A nanobody against a Flavobacteriaceae GreA/GreB domain protein

The starting design was a 115-residue nanobody modelled against the edge of a transcription elongation factor GreA/GreB C-terminal domain-containing protein from Flavobacteriaceae. All structures and outcomes here were computed, so experiments might show different effects.

Target sequence: MKYKKIIIEKNEYLKIEKLLNLNNEGNRSTVKSYISKLQEELKNAIILPQSEMPEDVIKLNSIVTVKAKDTFWEKTFELVLPSDNNNKENKVSLLLPMGAAILGYAKGDVILWDFPKGLQELKVLNVVQQSNKVKNN

Starting nanobody: QVQLVESGGALVQPGGSLRLSCAASGFTFEIILARWYRQAPGKEREWVAGMLTGGGYKSYEDSVKGRFTISRDDARNTVYLQMNSLKPEDTAVYYCNVQSDEEYWGQGTQVTVSS

In silico complex, binder last:
Amino acid sequence: MKYKKIIIEKNEYLKIEKLLNLNNEGNRSTVKSYISKLQEELKNAIILPQSEMPEDVIKLNSIVTVKAKDTFWEKTFELVLPSDNNNKENKVSLLLPMGAAILGYAKGDVILWDFPKGLQELKVLNVVQQSNKVKNN
Amino acid sequence: QVQLVESGGALVQPGGSLRLSCAASGFTFEIILARWYRQAPGKEREWVAGMLTGGGYKSYEDSVKGRFTISRDDARNTVYLQMNSLKPEDTAVYYCNVQSDEEYWGQGTQVTVSS
């Protein structure tokens, strides 16, 4: 884990926290394990304003490429809020297992993922930010 | 007990250079985020530079970009700010800030840029 903790942009943190609280209220007795893990990681996250955010950290609307270690399985997708989920456009919701697993991780990080054959290591191969370019151009 | 001690502040002419140091002691944990702030007389404290552990991602306030460089020496638990091409508007008290689970501040070191 490159930065020792997940890193979350401050305004996104507020949105994600609100989203997770609403999700839990709908089903008190059945909290998915991957949502619980994300909630624990968020409690220990580094919260940064946009001006301090590293370019290699996965945030909402990042284009992410992951690879299952020692396999040919590889996937590229955009991390999005649930309302923007779209399998045809490779947009994966934060509330799905893959989305919840990768938030706040950096390029080069290895993340444990639960495949049908057991836990598998996912490596973050690439992170591309889609944020506009006004600041430096 | 955790202590941050800044040093290296001085009076310098415009165009000059200074290197600030922030020595951390009493730490039993890794510094995850190191920052420099500054406060000019009559102004609010402003962020200047930041550096993360794990590969050393660095970020800078626009007015110092290209002139200032943040760095760290983990063996010495020390954070640095190299300041080049100093201008009168860089005159301020410079504060070190470090974060792990908790946030810590130094007491500051004075930088004065005057002809």

Numbering runs sequentially along each chain, with no antibody scheme. In CDR1, Glu30 lay against the target's Lys4, Ile32 against its Lys5 and Ile46, and Arg35 formed a salt bridge with its Glu52, which framework Trp47 also touched and hydrogen-bonded. In CDR2, Leu52 covered the target's Tyr3, Ile7 and Pro54, while Tyr57 met its Tyr3, Met53 and Pro54. CDR3 contributed a salt bridge from Asp101 to target Lys5.

In the first round, the swaps L33Y, L52F, G54R and S59R together left predicted binding about the same. Tyr33 hydrogen-bonded to target Glu52, Phe52 added contact with target Leu48, and Arg59 reached the target backbone at Ser51 and Met53. Arg54, however, put positive charge beside target Lys4, which may have offset those gains. The starting design remained the current lead.

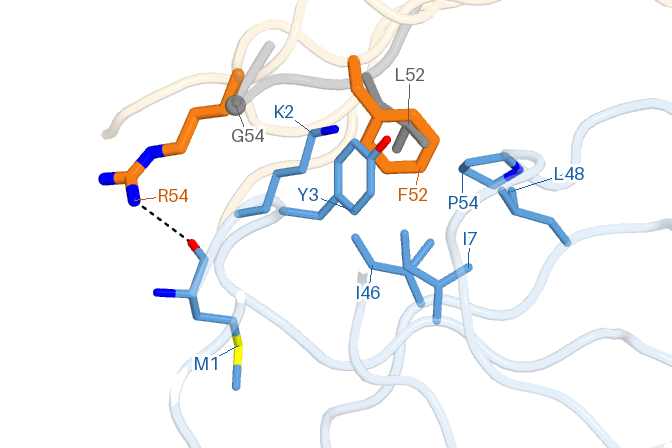
L52F and G54R near target Lys2, Tyr3, Ile7 and Leu48, with old side chains gray, new ones orange and target residues blue. Here and below, any dashes link polar atoms that lie close in one sampled model; the text follows the consensus of the predictions, so the two can differ.

For the R35N variant, the interface was predicted to bind far worse. No reliable pose emerged. Asparagine is short and neutral, so the likely cause was losing the salt bridge to target Glu52.

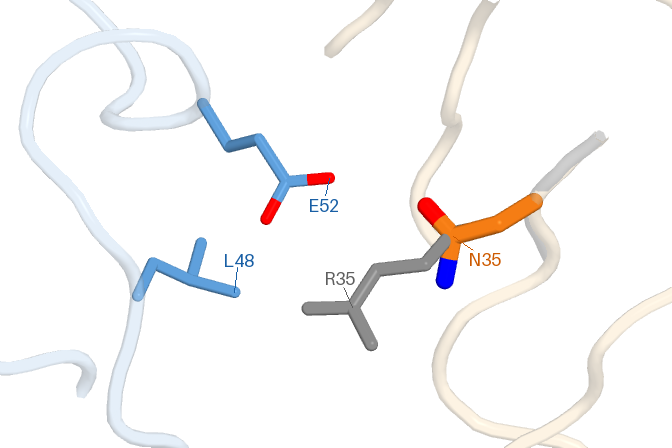
R35N laid onto the earlier pose, near target Leu48 and Glu52.

The sequence containing L33I and S59R was predicted to bind far more loosely, and its placement was uncertain. Leu33 had only grazed target Leu48, and Ser59 the target's Ser51 and Glu52. Those light contacts did not explain the drop, though the first round had tolerated Arg59, casting some suspicion on the branched isoleucine.

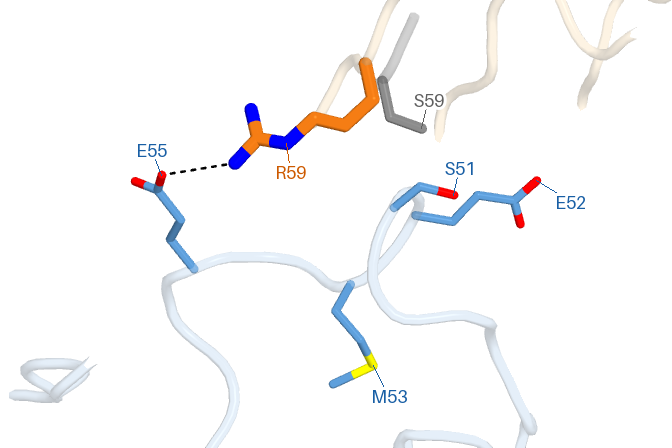
S59R near target Ser51, Glu52 and Met53.

In this binder, I32D boosted predicted binding. Aspartate kept the CDR1 contacts with target Lys5 and Ile46 and added a salt bridge to the lysine. Nearby, Leu33 settled onto target Leu48, and Leu52 onto target Ile46 and Leu48. The new pairing and packing apparently outweighed losing Asp101's salt bridge and Trp47's hydrogen bond. This became the current lead.

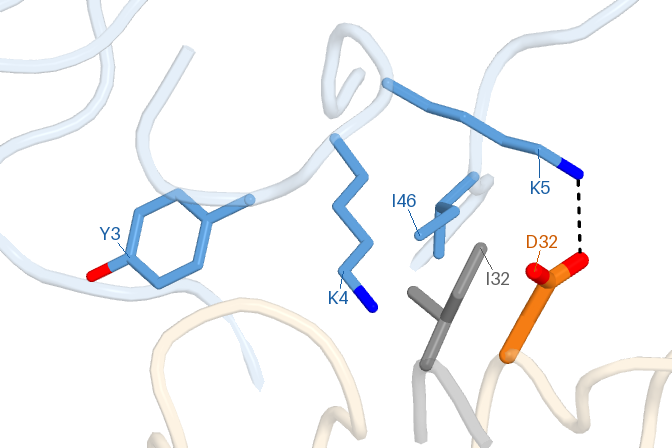
I32D near target Lys5 and Ile46.

For the F29S and D32I variant, the modelled interface bound worse. Position 29 made no lasting target contact either way, while the restored isoleucine lost the salt bridge and only brushed target Lys5 and Ile46. That pointed to the reversal at 32, and Asp32 stayed.

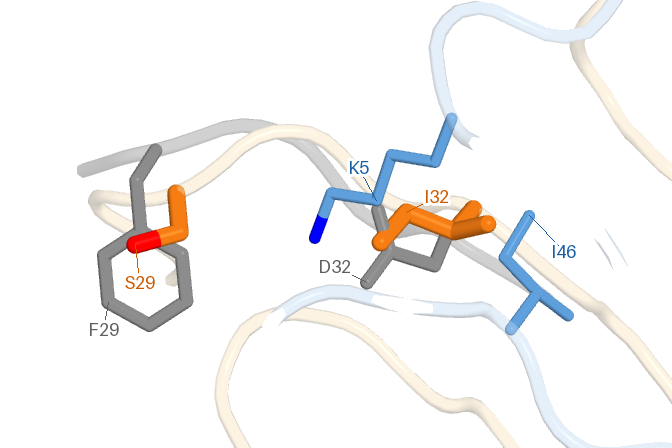
D32I and F29S, with target Lys5 and Ile46.

The sequence containing D32Y, R35N, G55K and Y57F was expected to bind far more loosely. It had no dependable pose. The salt bridges to target Lys5 and Glu52 were both removed, and R35N had been damaging alone, so little could be learned about the CDR2 swaps.

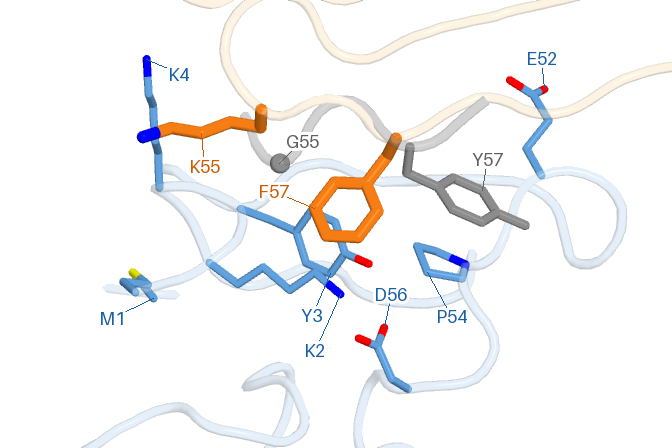
Y57F and G55K laid onto the earlier pose, near target Lys2, Tyr3 and Pro54.

In this binder, R35K with S59P sharply reduced predicted binding, leaving the pose unresolved. Lysine kept the charge but may have lacked arginine's reach and forked hydrogen bonding toward target Glu52. Proline could equally have distorted the backbone at 59, and the two effects were not separated.

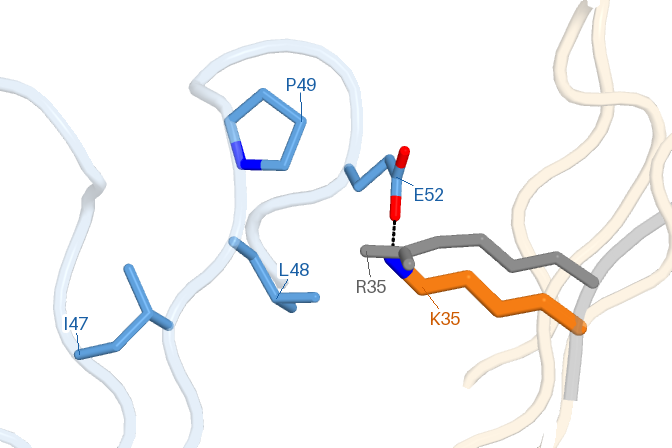
R35K near target Leu48, Pro49 and Glu52.

For the L33K and G55R variant, the interface was computed to bind far worse, with no trustworthy placement. Lys33 replaced a leucine resting on target Leu48, and Arg55 replaced a glycine skirting target Lys2 and Tyr3. Charge against a greasy surface, or repulsion from the target's lysines, could have been responsible.

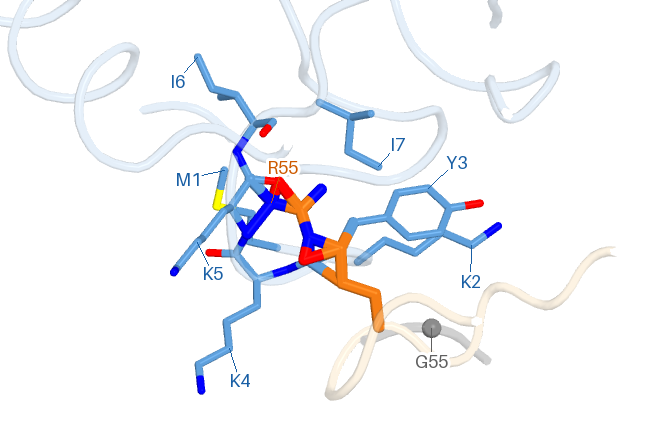
G55R near target Lys2, Tyr3 and Lys4.

The sequence containing D32Q bound far more loosely in the prediction. Glutamine still touched and hydrogen-bonded to target Lys5, but the salt bridge and the contact with target Ile46 were gone. A neutral hydrogen bond seemed a poor substitute for the short, charged aspartate.

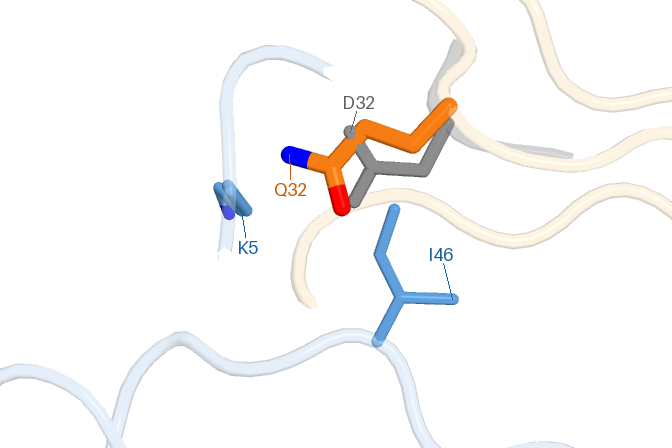
D32Q near target Lys5 and Ile46.

In this binder, G54N improved predicted binding and became the current lead. The CDR2 glycine had scarcely reached the target's N-terminal loop, whereas asparagine rested on its Tyr3 and Lys4. Filling that gap without adding positive charge probably helped, even though Leu52 lost contact with target Leu48.

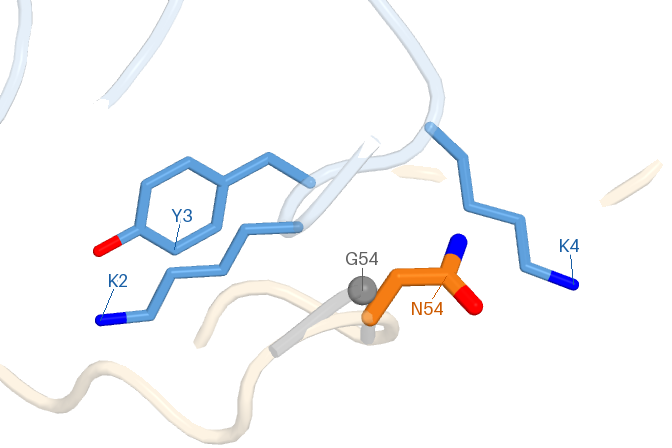
G54N near target Lys2, Tyr3 and Lys4.

For the A34V and N54A variant, the interface was predicted to bind better, and both swaps were carried forward. Alanine kept the contacts with target Tyr3 and Lys4, suggesting that the amide was dispensable. Glu30 gained a salt bridge to target Lys4, and Leu52 picked up contacts with target Ile7 and Pro54. Val34 had no sustained target contact but might have acted indirectly, so neither swap could be credited alone.

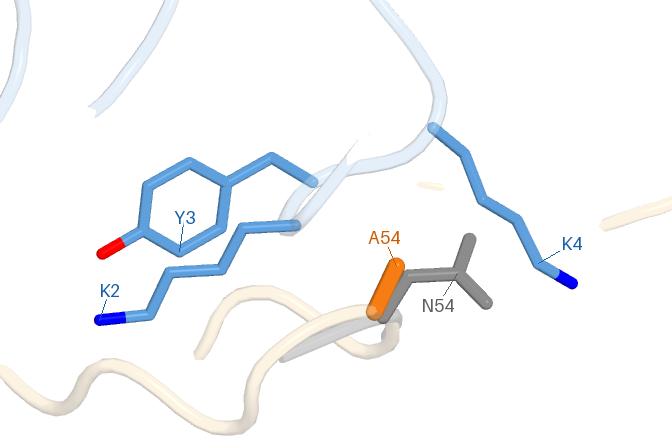
N54A near target Lys2, Tyr3 and Lys4.

The sequence containing F29S, T53V, Y57F and K58R was predicted to bind more tightly and became the current lead. Only position 57 consistently touched the target. Phenylalanine preserved the ring's packing on target Tyr3, Met53 and Pro54 while giving up tyrosine's hydrogen bond to the Met53 backbone. The hydroxyl thus looked unnecessary, but the contacts did not explain the gain.

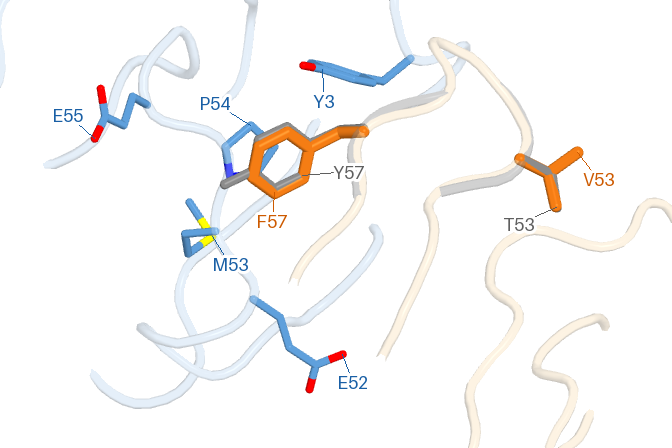
Y57F and T53V, with target Tyr3, Met53 and Pro54.

In this binder, L52R greatly weakened predicted binding, and no convincing pose remained. Leu52 had by then been nestled among the target's Tyr3, Ile7, Ile46, Leu48 and Pro54. A long, charged side chain was presumably hard to bury in that hydrophobic patch.

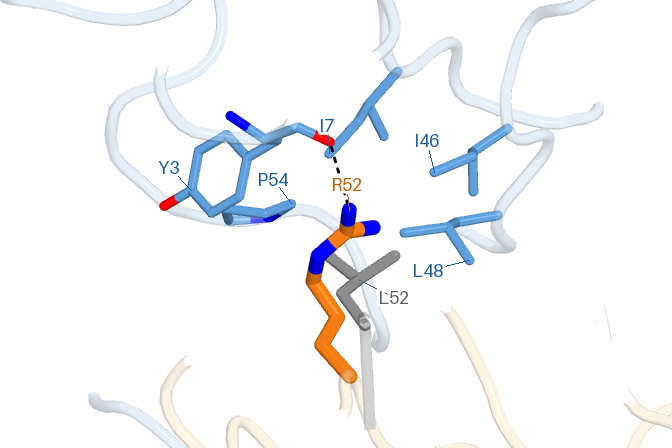
L52R among target Tyr3, Ile7, Ile46, Leu48 and Pro54.

For the L52V variant, the modelled interface bound about the same. The smaller valine held only target Tyr3 and Ile7, but Leu33 gained contact with target Ile46 and Arg35 packed against target Glu52, perhaps compensating. The current lead kept its leucine.

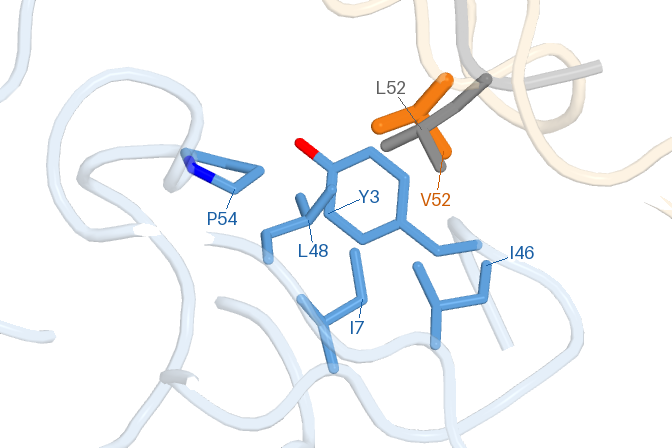
L52V among target Tyr3, Ile7, Ile46, Leu48 and Pro54.

The sequence containing R35N and S59M was computed to bind far more loosely, without a well-defined pose. Ser59 had been peripheral, so the missing salt bridge to target Glu52 was again the likelier cause. The improvements elsewhere had not rescued this combination.

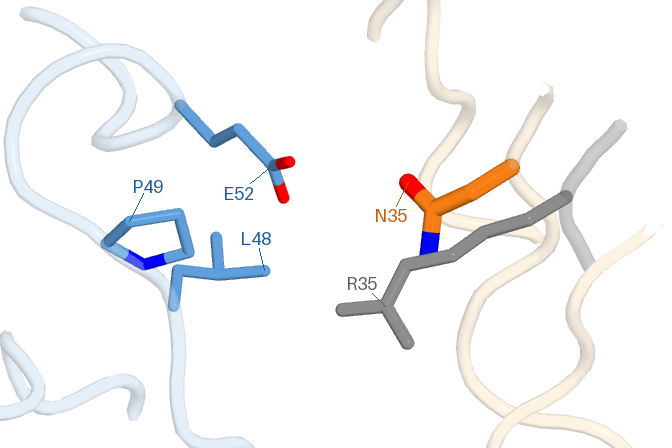
R35N near target Leu48, Pro49 and Glu52.

In this binder, R35G with A54W cut predicted binding severely, and the complex could not be placed reliably. Glycine left nothing to pair with target Glu52. Tryptophan may also have crowded target Tyr3 and Lys4, but losing Arg35 could have accounted for the result by itself.

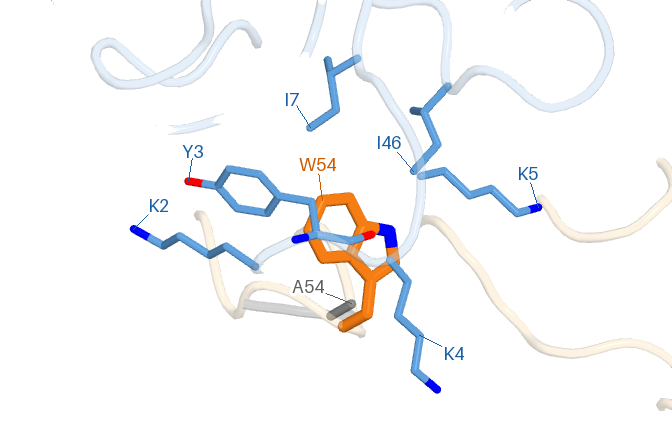
A54W laid onto the earlier pose, near target Tyr3 and Lys4.

For the L52E variant, the interface was expected to bind far worse, and the pose was again uncertain. Glutamate fared like arginine where leucine had covered the target's hydrophobic patch, suggesting that charge of either sign was unwelcome there. The current lead was retained.

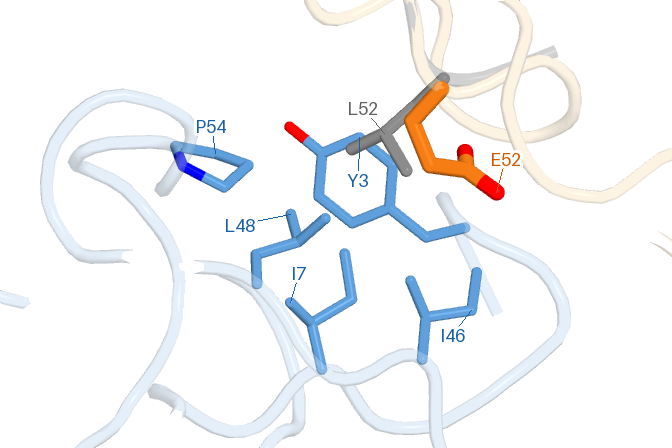
L52E laid onto the earlier pose, among target Tyr3, Ile7, Ile46, Leu48 and Pro54.

The best design overall came from the twelfth round and differed from the start by F29S, I32D, A34V, T53V, G54A, Y57F and K58R. It was predicted to bind far better than the starting nanobody, with a confidently modelled interface.

Final nanobody: QVQLVESGGALVQPGGSLRLSCAASGFTSEIDLVRWYRQAPGKEREWVAGMLVAGGFRSYEDSVKGRFTISRDDARNTVYLQMNSLKPEDTAVYYCNVQSDEEYWGQGTQVTVSS

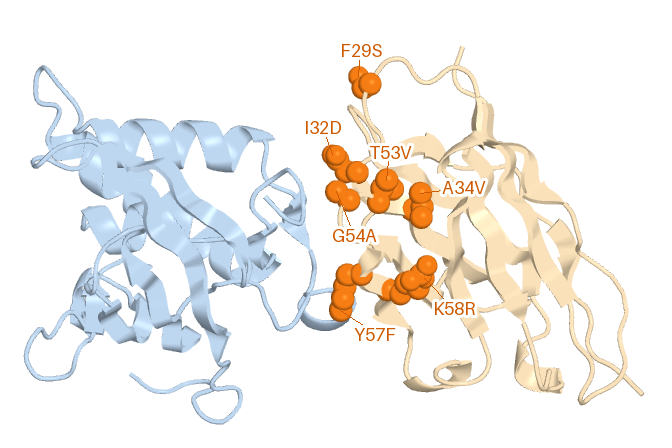
The final complex, with the target pale blue, the binder pale orange and side chains that differ from the start as orange spheres.

The predictions favored a hydrophobic center flanked by matched charges. On the binder, that meant arginine at 35 for target Glu52, with Trp47 alongside, aspartate at 32 for target Lys5, and Glu30 facing target Lys4. Position 52 suited a nonpolar side chain over target Tyr3, Ile7, Ile46, Leu48 and Pro54, with leucine and valine performing similarly. Leu33 covered target Leu48, a small neutral residue at 54 fitted against target Tyr3 and Lys4, and an aromatic ring at 57 lay on target Tyr3, Met53 and Pro54. The predictions argued against replacing Arg35, neutralizing Asp32 or putting any charge at 52. More tentatively, since those swaps came in combinations, they disfavored replacing Leu33 with isoleucine or lysine and adding positive charge beside the target's N-terminal lysines.